# A minibinder against a Nostocales DUF433 protein

## The starting design and how it sits

The starting design is a largely helical minibinder of 86 residues. Its target is a DUF433 domain-containing protein from Nostocales, possibly a single domain of the full protein.

Target: MATATNIGTLVTCSPDINNGRPVITGTKTSVSRVVVLYKQGANAEEIARRISHLNLAQVYAALAYYHVNRHQIETELAQAEAEYWNLAELHSQKDKNTDE

Starting binder: MLEPLIEELKTITSVKSFENALEFVEGLANSNVSLLLQESEIDEARRVINRRKRTGSPAQRRVLTKIKRTLEKIPLAEFGHVSPNQ

Modelled complex:
């Protein structure tokens, strides 16, 4: 594809998509998903290999979006972590009642 | 993230314990928590489930199948895998 792309179009934020959370345009892959892999130590090339429907430009666009919108993305990640902890605690309570 | 679940699936024996695990996995799949999960963890959980299904009672196998299906939704929802591999 030889058409020049406006880099700003590679990330979409719309209330109708992913509950308003930013996604890579034309995919269901969220910017936050790319950021999770990045924070775990993967570089952009490794991320593109792991999320095989993305090209390197899409990965860099997501990372650039994160660095410009860090507070937004960190809030999304913190909310996900808090919800995990809540689900794990509830599950732990059920296991005590069942297997003990 | 899924290490405790994977170890739980290797060891529990009652249908009720498998039902509790299903509820936990459904919570993960229906929340933003799925952003934190790695494909390798999901694949390992699926391998454990398949192994436990080979020796499980019919009731256990039914719940294990539900857990597996719910885990498989997570990768499809997260990675935009609603279409055939392209």
């Amino acid at each position: 594809m030889a058409t020049a792309t406006n880099i700003g179009t590679l990330v979409t934020c719309s209330p109708d998509i992913n509950n308003g959370r930013p996604v890579i345009t034309g995919t269901k892959t969220s910017v936050s998903r790319v950021v999770v892999l990045y924070k775990q130590g993967a570089n952009a090339e490794e991320i593109a290999r792991r999320i095989s429907h993305l090209n390197l430009a899409q990965v860099y666009a997501a990372l650039a979006y994160y660095h410009v919108n860090r507070h937004q993305i960190e809030t999304e990640l913190a909310q996900a972590e808090a919800e995990y902890w809540n689900l794990a605690e509830l599950h732990s309570q059920k296991d005590k009642n069942t297997d003990e | 993230m899924l290490e405790p679940l994977i170890e739980e699936l290797k060891t529990i024996t009652s249908v009720k314990s498998f039902e509790n695990a299903l509820e936990f996995v459904e919570g993960l799949a229906n929340s933003n928590v799925s952003l934190l999960l790695q494909e390798s963890e999901i694949d390992e959980a699926r391998r454990v489930i398949n192994r436990r299904k080979r020796t499980g009672s019919p009731a256990q196998r039914r719940v294990l199948t539900k857990i597996k299906r719910t885990l498989e939704k997570i990768p499809l929802a997260e990675f935009g895998h609603v279409s055939p591999n392209q």

Every structure and every effect on binding described here is computed, and none comes from an experiment.

Binder helices 2 and 3 lie along the target's C-terminal helix. The binder's Phe24 rests against target Leu87, Ala88 and His91, and its Leu36 against target Ala80 and Glu81. The backbone of binder residues 35 and 37 hydrogen-bonds to target Arg33, while binder Phe79 reaches target Arg33, Ile51 and His53.

All swaps are in the binder. Each design is compared with the parent, the best design so far, and its swaps are kept only if it improves on that parent.

## Along the target's C-terminal helix

What happens with N32S and E39K?

Prediction: The modelled interaction is about as strong as before, so the parent stays. Binder Asn32 sits against target Arg21 and Ala80, whereas serine hydrogen-bonds to target Glu83. Binder position 39 gains only a glancing contact with target Arg33, and binder Phe79 loses its contacts with target Arg33 and His53. Gains and losses may cancel.

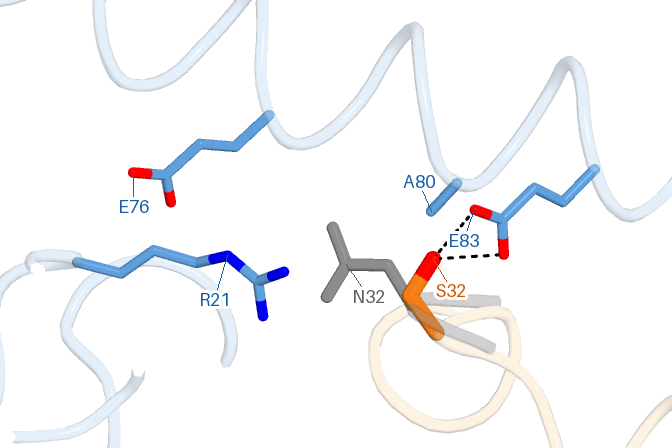
N32S, with the old side chain gray, the new one orange, and target Arg21, Glu76, Ala80 and Glu83 blue. Each close-up shows one of several predicted models, with close polar atoms joined by dashes; the text goes by what most predictions agree on, which may be fewer bonds.

How do F24Y and S34D affect the complex?

Prediction: They are expected to destabilize it. Tyrosine keeps the ring contacts with target Leu87, Ala88 and His91, and the new aspartate only grazes target Arg33, but binder Leu28 loses its contact with target Tyr84. The added hydroxyl may be awkward to bury, though either swap could be responsible.

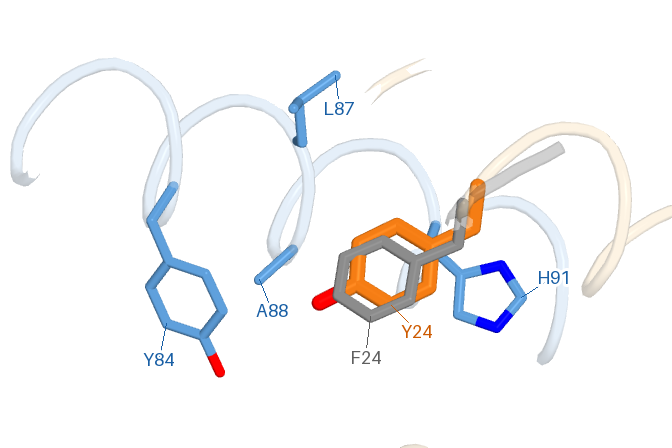
F24Y among target Tyr84, Leu87, Ala88 and His91.

What does S17V do in helix 2?

Prediction: Modelled binding is essentially unchanged. Serine's hydrogen bond to target Asp99 gives way to a valine contact with target Thr98, suggesting that this edge of the interface accepts either chemistry.

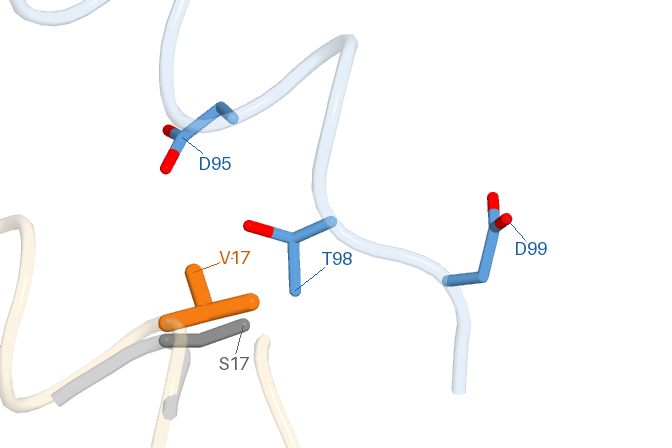
S17V near target Asp95, Thr98 and Asp99.

What follows from F24V with L35T?

Prediction: The design is far less likely to bind, by the model. It cannot be placed reliably on the target, so its contacts are unknown. Valine probably cannot cover the surface that the binder's Phe24 ring spans, and both new residues are β-branched, a shape that helices tend to disfavor.

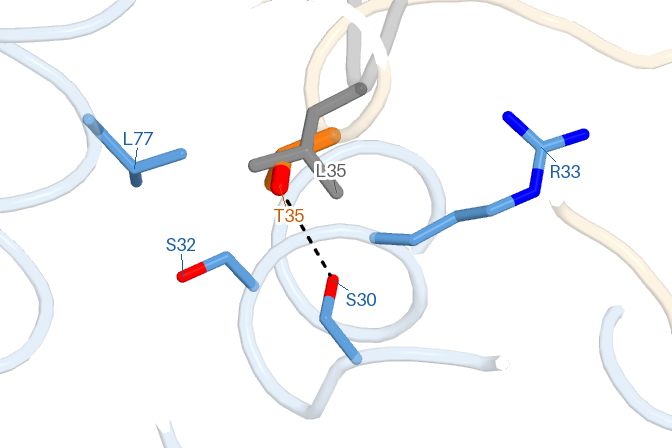
L35T with target Ser30, Ser32, Arg33 and Leu77.

## Binder helix 3 and its surroundings

How does a design with L28I and Q38M fare?

Prediction: The modelled interaction gets stronger, and this design becomes the parent. In the loop after helix 3, methionine lies against target Gln40, to which glutamine hydrogen-bonds. Binder residue 28 trades its contact with target Tyr84 for a faint one with Leu87. Farther off, binder Ala77 meets target Ile51 while binder Phe79 loses contacts. Methionine's flexible, nonpolar chain may suit this surface, but neither swap is tested alone.

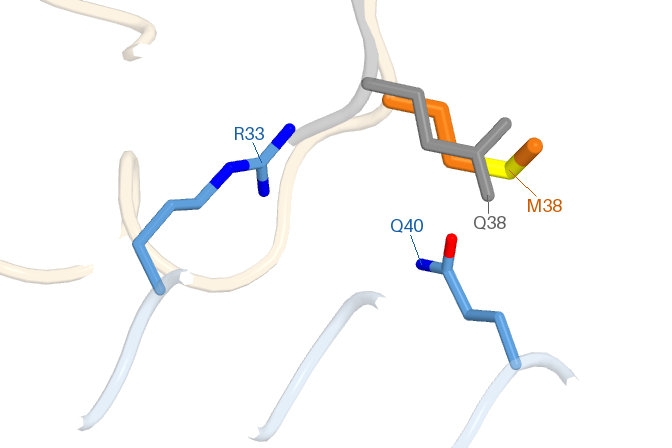
Q38M beside target Arg33 and Gln40.

What is the effect of E23Y with S31K?

Prediction: The modelled interaction gets weaker. Tyrosine still touches target Lys94 but cannot form glutamate's salt bridge with it. Lysine at binder position 31 gives up serine's contact with target Glu83. Either loss could explain the result.

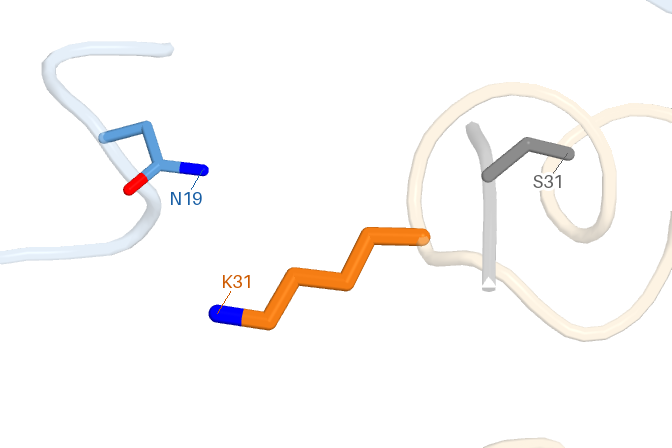
S31K near target Asn19, with the old binder laid onto the new pose.

What comes of L35D with M38S?

Prediction: By the model, binding is about as likely as before. Aspartate keeps leucine's contact with target Ser32 and its backbone bond to target Arg33, and adds a hydrogen bond to target Ser30. The short serine loses methionine's contact with target Gln40, which may offset that gain.

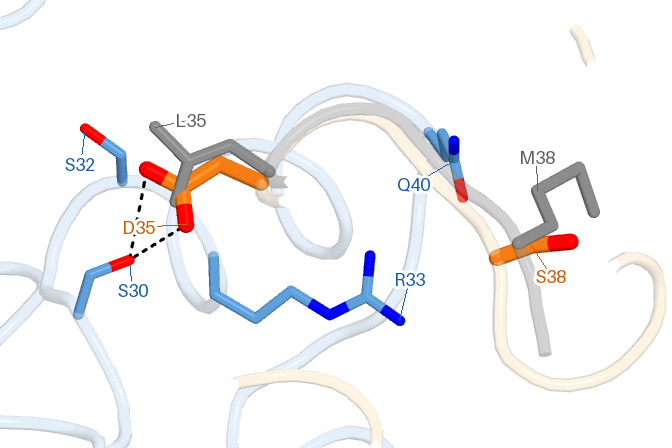
L35D and M38S with target Ser30, Ser32, Arg33 and Gln40.

What comes of L35D with L37I?

Prediction: The pair is expected to stabilize the complex, and both swaps pass into the new parent. Binder Asp35 again hydrogen-bonds to target Ser30, now with binder Met38 still present. Isoleucine preserves leucine's backbone bond to target Arg33, although binder Glu78 loses its salt bridge to that arginine. A carboxylate plausibly suits this patch of serines and positive charge, but isoleucine may also contribute.

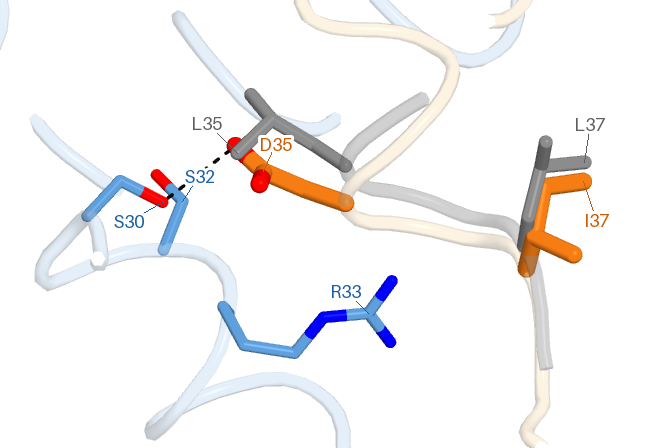
L35D and L37I with target Ser30, Ser32 and Arg33.

## The interface center and its outskirts

What does G56A do?

Prediction: Computed binding stays about level, and the parent is retained. Neither glycine nor alanine at this binder loop position makes a lasting contact with the target.

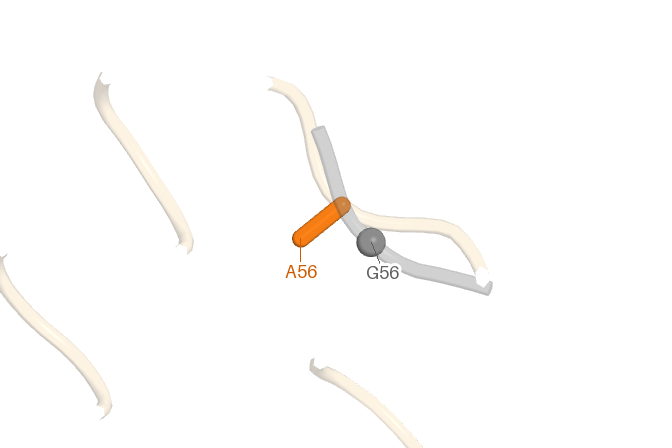
G56A, with no target residue close enough to be drawn.

How do F24V and L36R affect binding?

Prediction: The modelled interaction gets much weaker, and no dependable arrangement of the complex emerges. Valine removes the binder's ring from target Tyr84, Leu87, Ala88 and His91, while arginine puts a long, charged chain where leucine meets target Ala80 and Glu81. Both designs containing F24V fare very poorly, which points to the ring without isolating it.

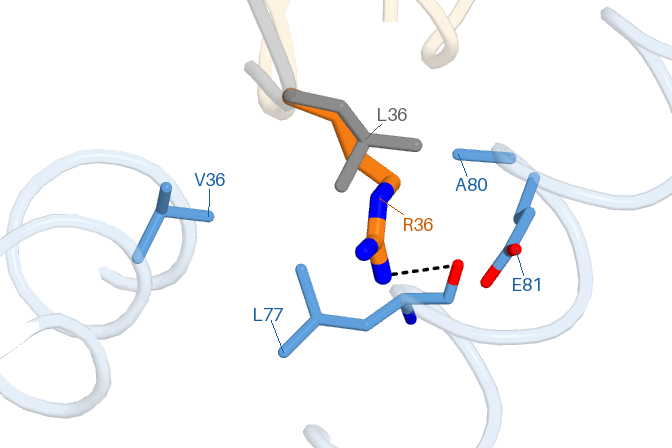
L36R with target Val36, Leu77, Ala80 and Glu81.

What happens with A21S and L36I?

Prediction: This design is less likely to bind, by the model. Serine, like alanine, only skims target His91, and isoleucine keeps leucine's target partners, Ala80 and Glu81. The losses lie elsewhere: binder Asn20, Asp35 and Ala77 shed contacts with target His91, Arg33 and Ile51, respectively. Altered branching or polarity may shift how the helices sit.

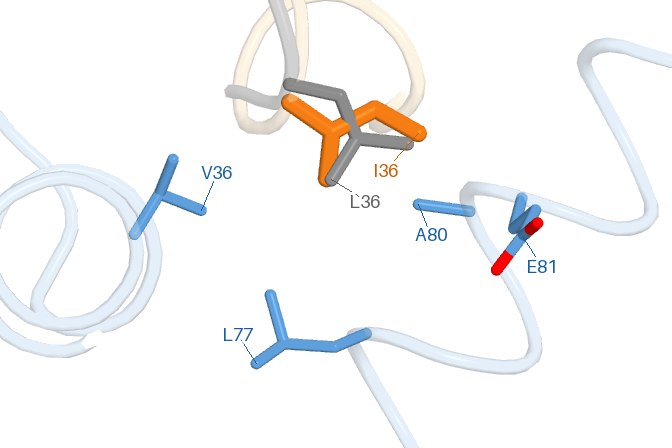
L36I with target Val36, Leu77, Ala80 and Glu81.

What follows from I28L with N32D?

Prediction: The swaps are expected to destabilize the complex. Leucine restores a fuller contact with target Tyr84. Aspartate forms a salt bridge with target Arg21, but it loses asparagine's contact with target Ala80 and lies near negatively charged target Glu83. Repulsion may outweigh the bridge, or undoing L28I may carry its own cost.

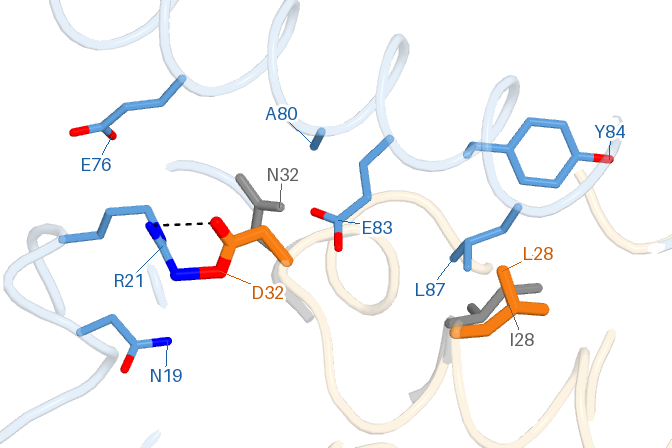
N32D and I28L with target residues including Arg21, Ala80, Glu83 and Tyr84.

How does a design with E8D and I37W fare?

Prediction: By the model, it is much less likely to bind, and its position on the target is uncertain. In the parent, binder Glu8 hydrogen-bonds to target His91, and the backbone of binder Ile37 to target Arg33. Aspartate may be too short, or tryptophan too bulky for the loop, but there are no reliable new contacts to decide the matter.

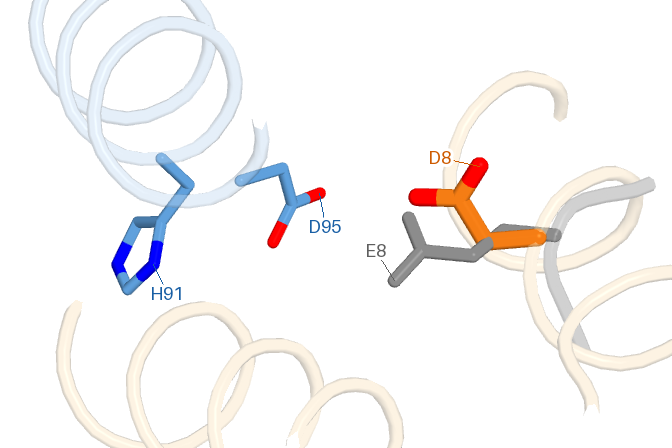
E8D near target His91 and Asp95.

What is the effect of E8T with D35L?

Prediction: The modelled interaction weakens. Threonine keeps a hydrogen bond to target His91 but loses glutamate's broader contact with it. Leucine cannot supply aspartate's hydrogen bond to target Ser30. These losses may outweigh any benefit of removing a negative charge near target Asp95.

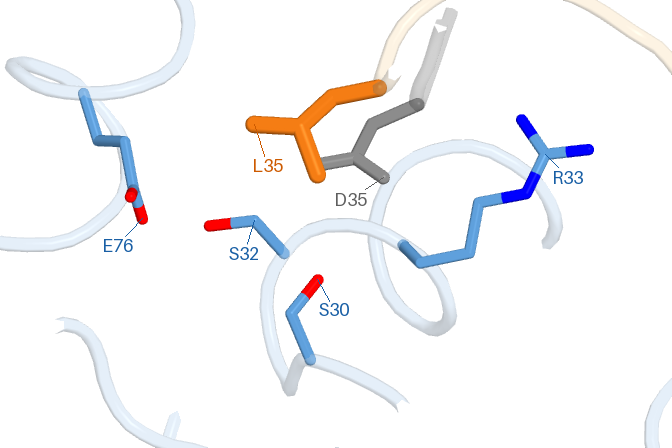
D35L with target Ser30, Ser32, Arg33 and Glu76.

## Around target Arg33 and neighboring surfaces

What does P75Q do in helix 5?

Prediction: It is expected to stabilize the complex, and the design becomes the parent. Proline only brushes target Arg33, and glutamine has no lasting target contact. However, binder Glu78 regains its salt bridge to that arginine and binder Phe79 settles against it, while binder Ala77 leaves target Ile51. The benefit is probably indirect: removing proline's backbone constraint may let helix 5 present its other residues better.

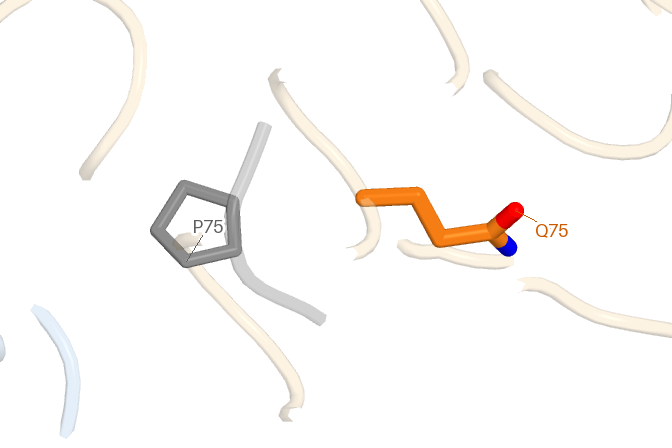
P75Q, with the old binder laid onto the new pose and no target residue near enough to draw.

What happens with F24T and L36M?

Prediction: The modelled interaction gets far weaker. Threonine hardly reaches target Leu87 and His91, and loses phenylalanine's contacts with target Tyr84 and Ala88. Methionine keeps leucine's contact with target Ala80 but not Glu81. This again suggests a need for a large ring at binder position 24, though both swaps may matter.

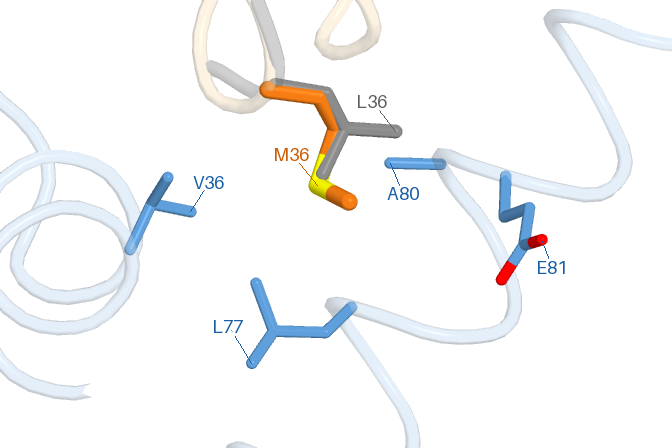
L36M with target Val36, Leu77, Ala80 and Glu81.

How do N20D and D35M affect the complex?

Prediction: Its computed stability is about the same, so the parent stays. Binder residue 20 exchanges hydrogen bonds to target His91 and Thr98 for a salt bridge with target Lys94. Methionine gives up the bond to target Ser30 but reaches target Leu77, so nonpolar contact may compensate.

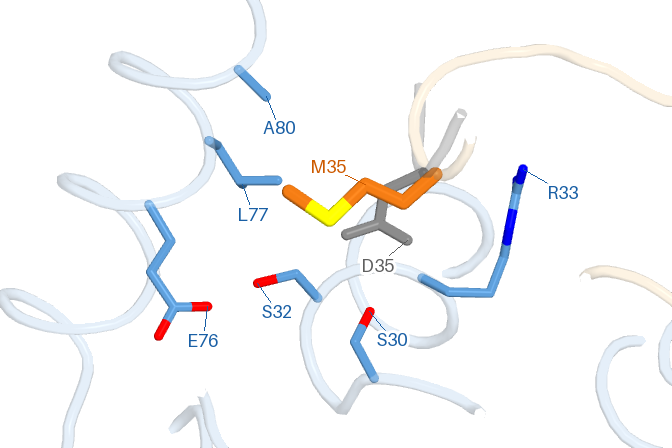
D35M with target residues including Ser30, Ser32, Arg33 and Leu77.

What follows from F79N?

Prediction: Binding becomes less likely, by the model. Phenylalanine lies against target Arg33 and bonds through its backbone to target Ser52, whereas asparagine only grazes target His53. Binder Gly80 and His81 also lose their bonds to target Ser52, so the ring probably holds this whole stretch in place.

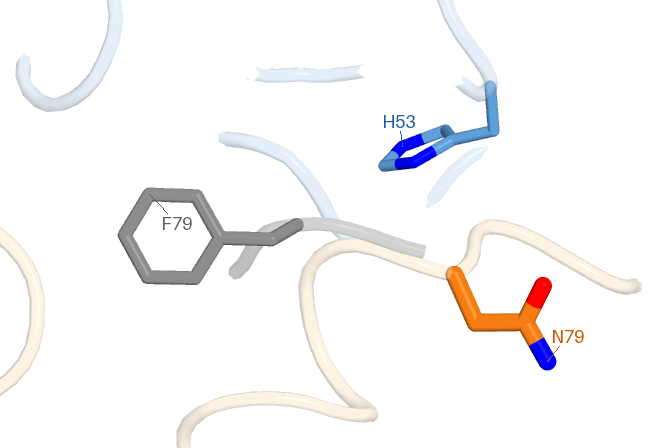
F79N near target His53, with the old binder laid onto the new pose.

## What this target wants from a binder

The best design carries L28I, L35D, L37I, M38 from the Q38M swap, and P75Q. Its predicted interaction is far stronger than that of the starting design, and its interface is modelled with confidence.

Best design: MLEPLIEELKTITSVKSFENALEFVEGIANSNVSDLIMESEIDEARRVINRRKRTGSPAQRRVLTKIKRTLEKIQLAEFGHVSPNQ

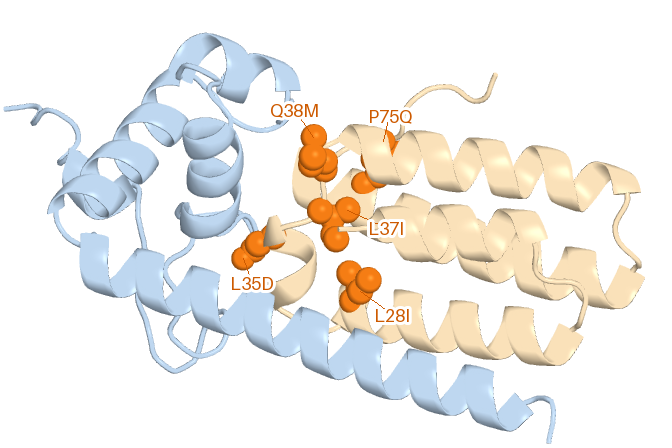
The whole final complex, with the target pale blue, the binder pale orange and the side chains that differ from the start as orange spheres.

Along the target's C-terminal helix, the predictions favor nonpolar side chains of the proper shape: binder Phe24 against target Tyr84, Leu87, Ala88 and His91, and binder Leu36 against target Ala80 and Glu81. Around these, they favor keeping binder Glu8 by target His91, binder Glu23 by target Lys94, and a neutral polar residue at binder position 32.

Near target Arg33, they favor backbone hydrogen bonds from binder residues 34, 35 and 37, with isoleucine at 37. Binder Asp35 reaches target Ser30, though methionine may also serve there, and binder Met38 covers target Gln40. In helix 5, they prefer glutamine to proline at 75, with binder Glu78 and Phe79 engaging the arginine.

The predictions argue against replacing the ring at binder position 79 with asparagine. They also disfavor designs with small β-branched residues at 24, a negative charge at 32, arginine at 36 or tryptophan at 37. Those warnings rest on paired swaps, so they are less certain than the lessons at 75 and 79.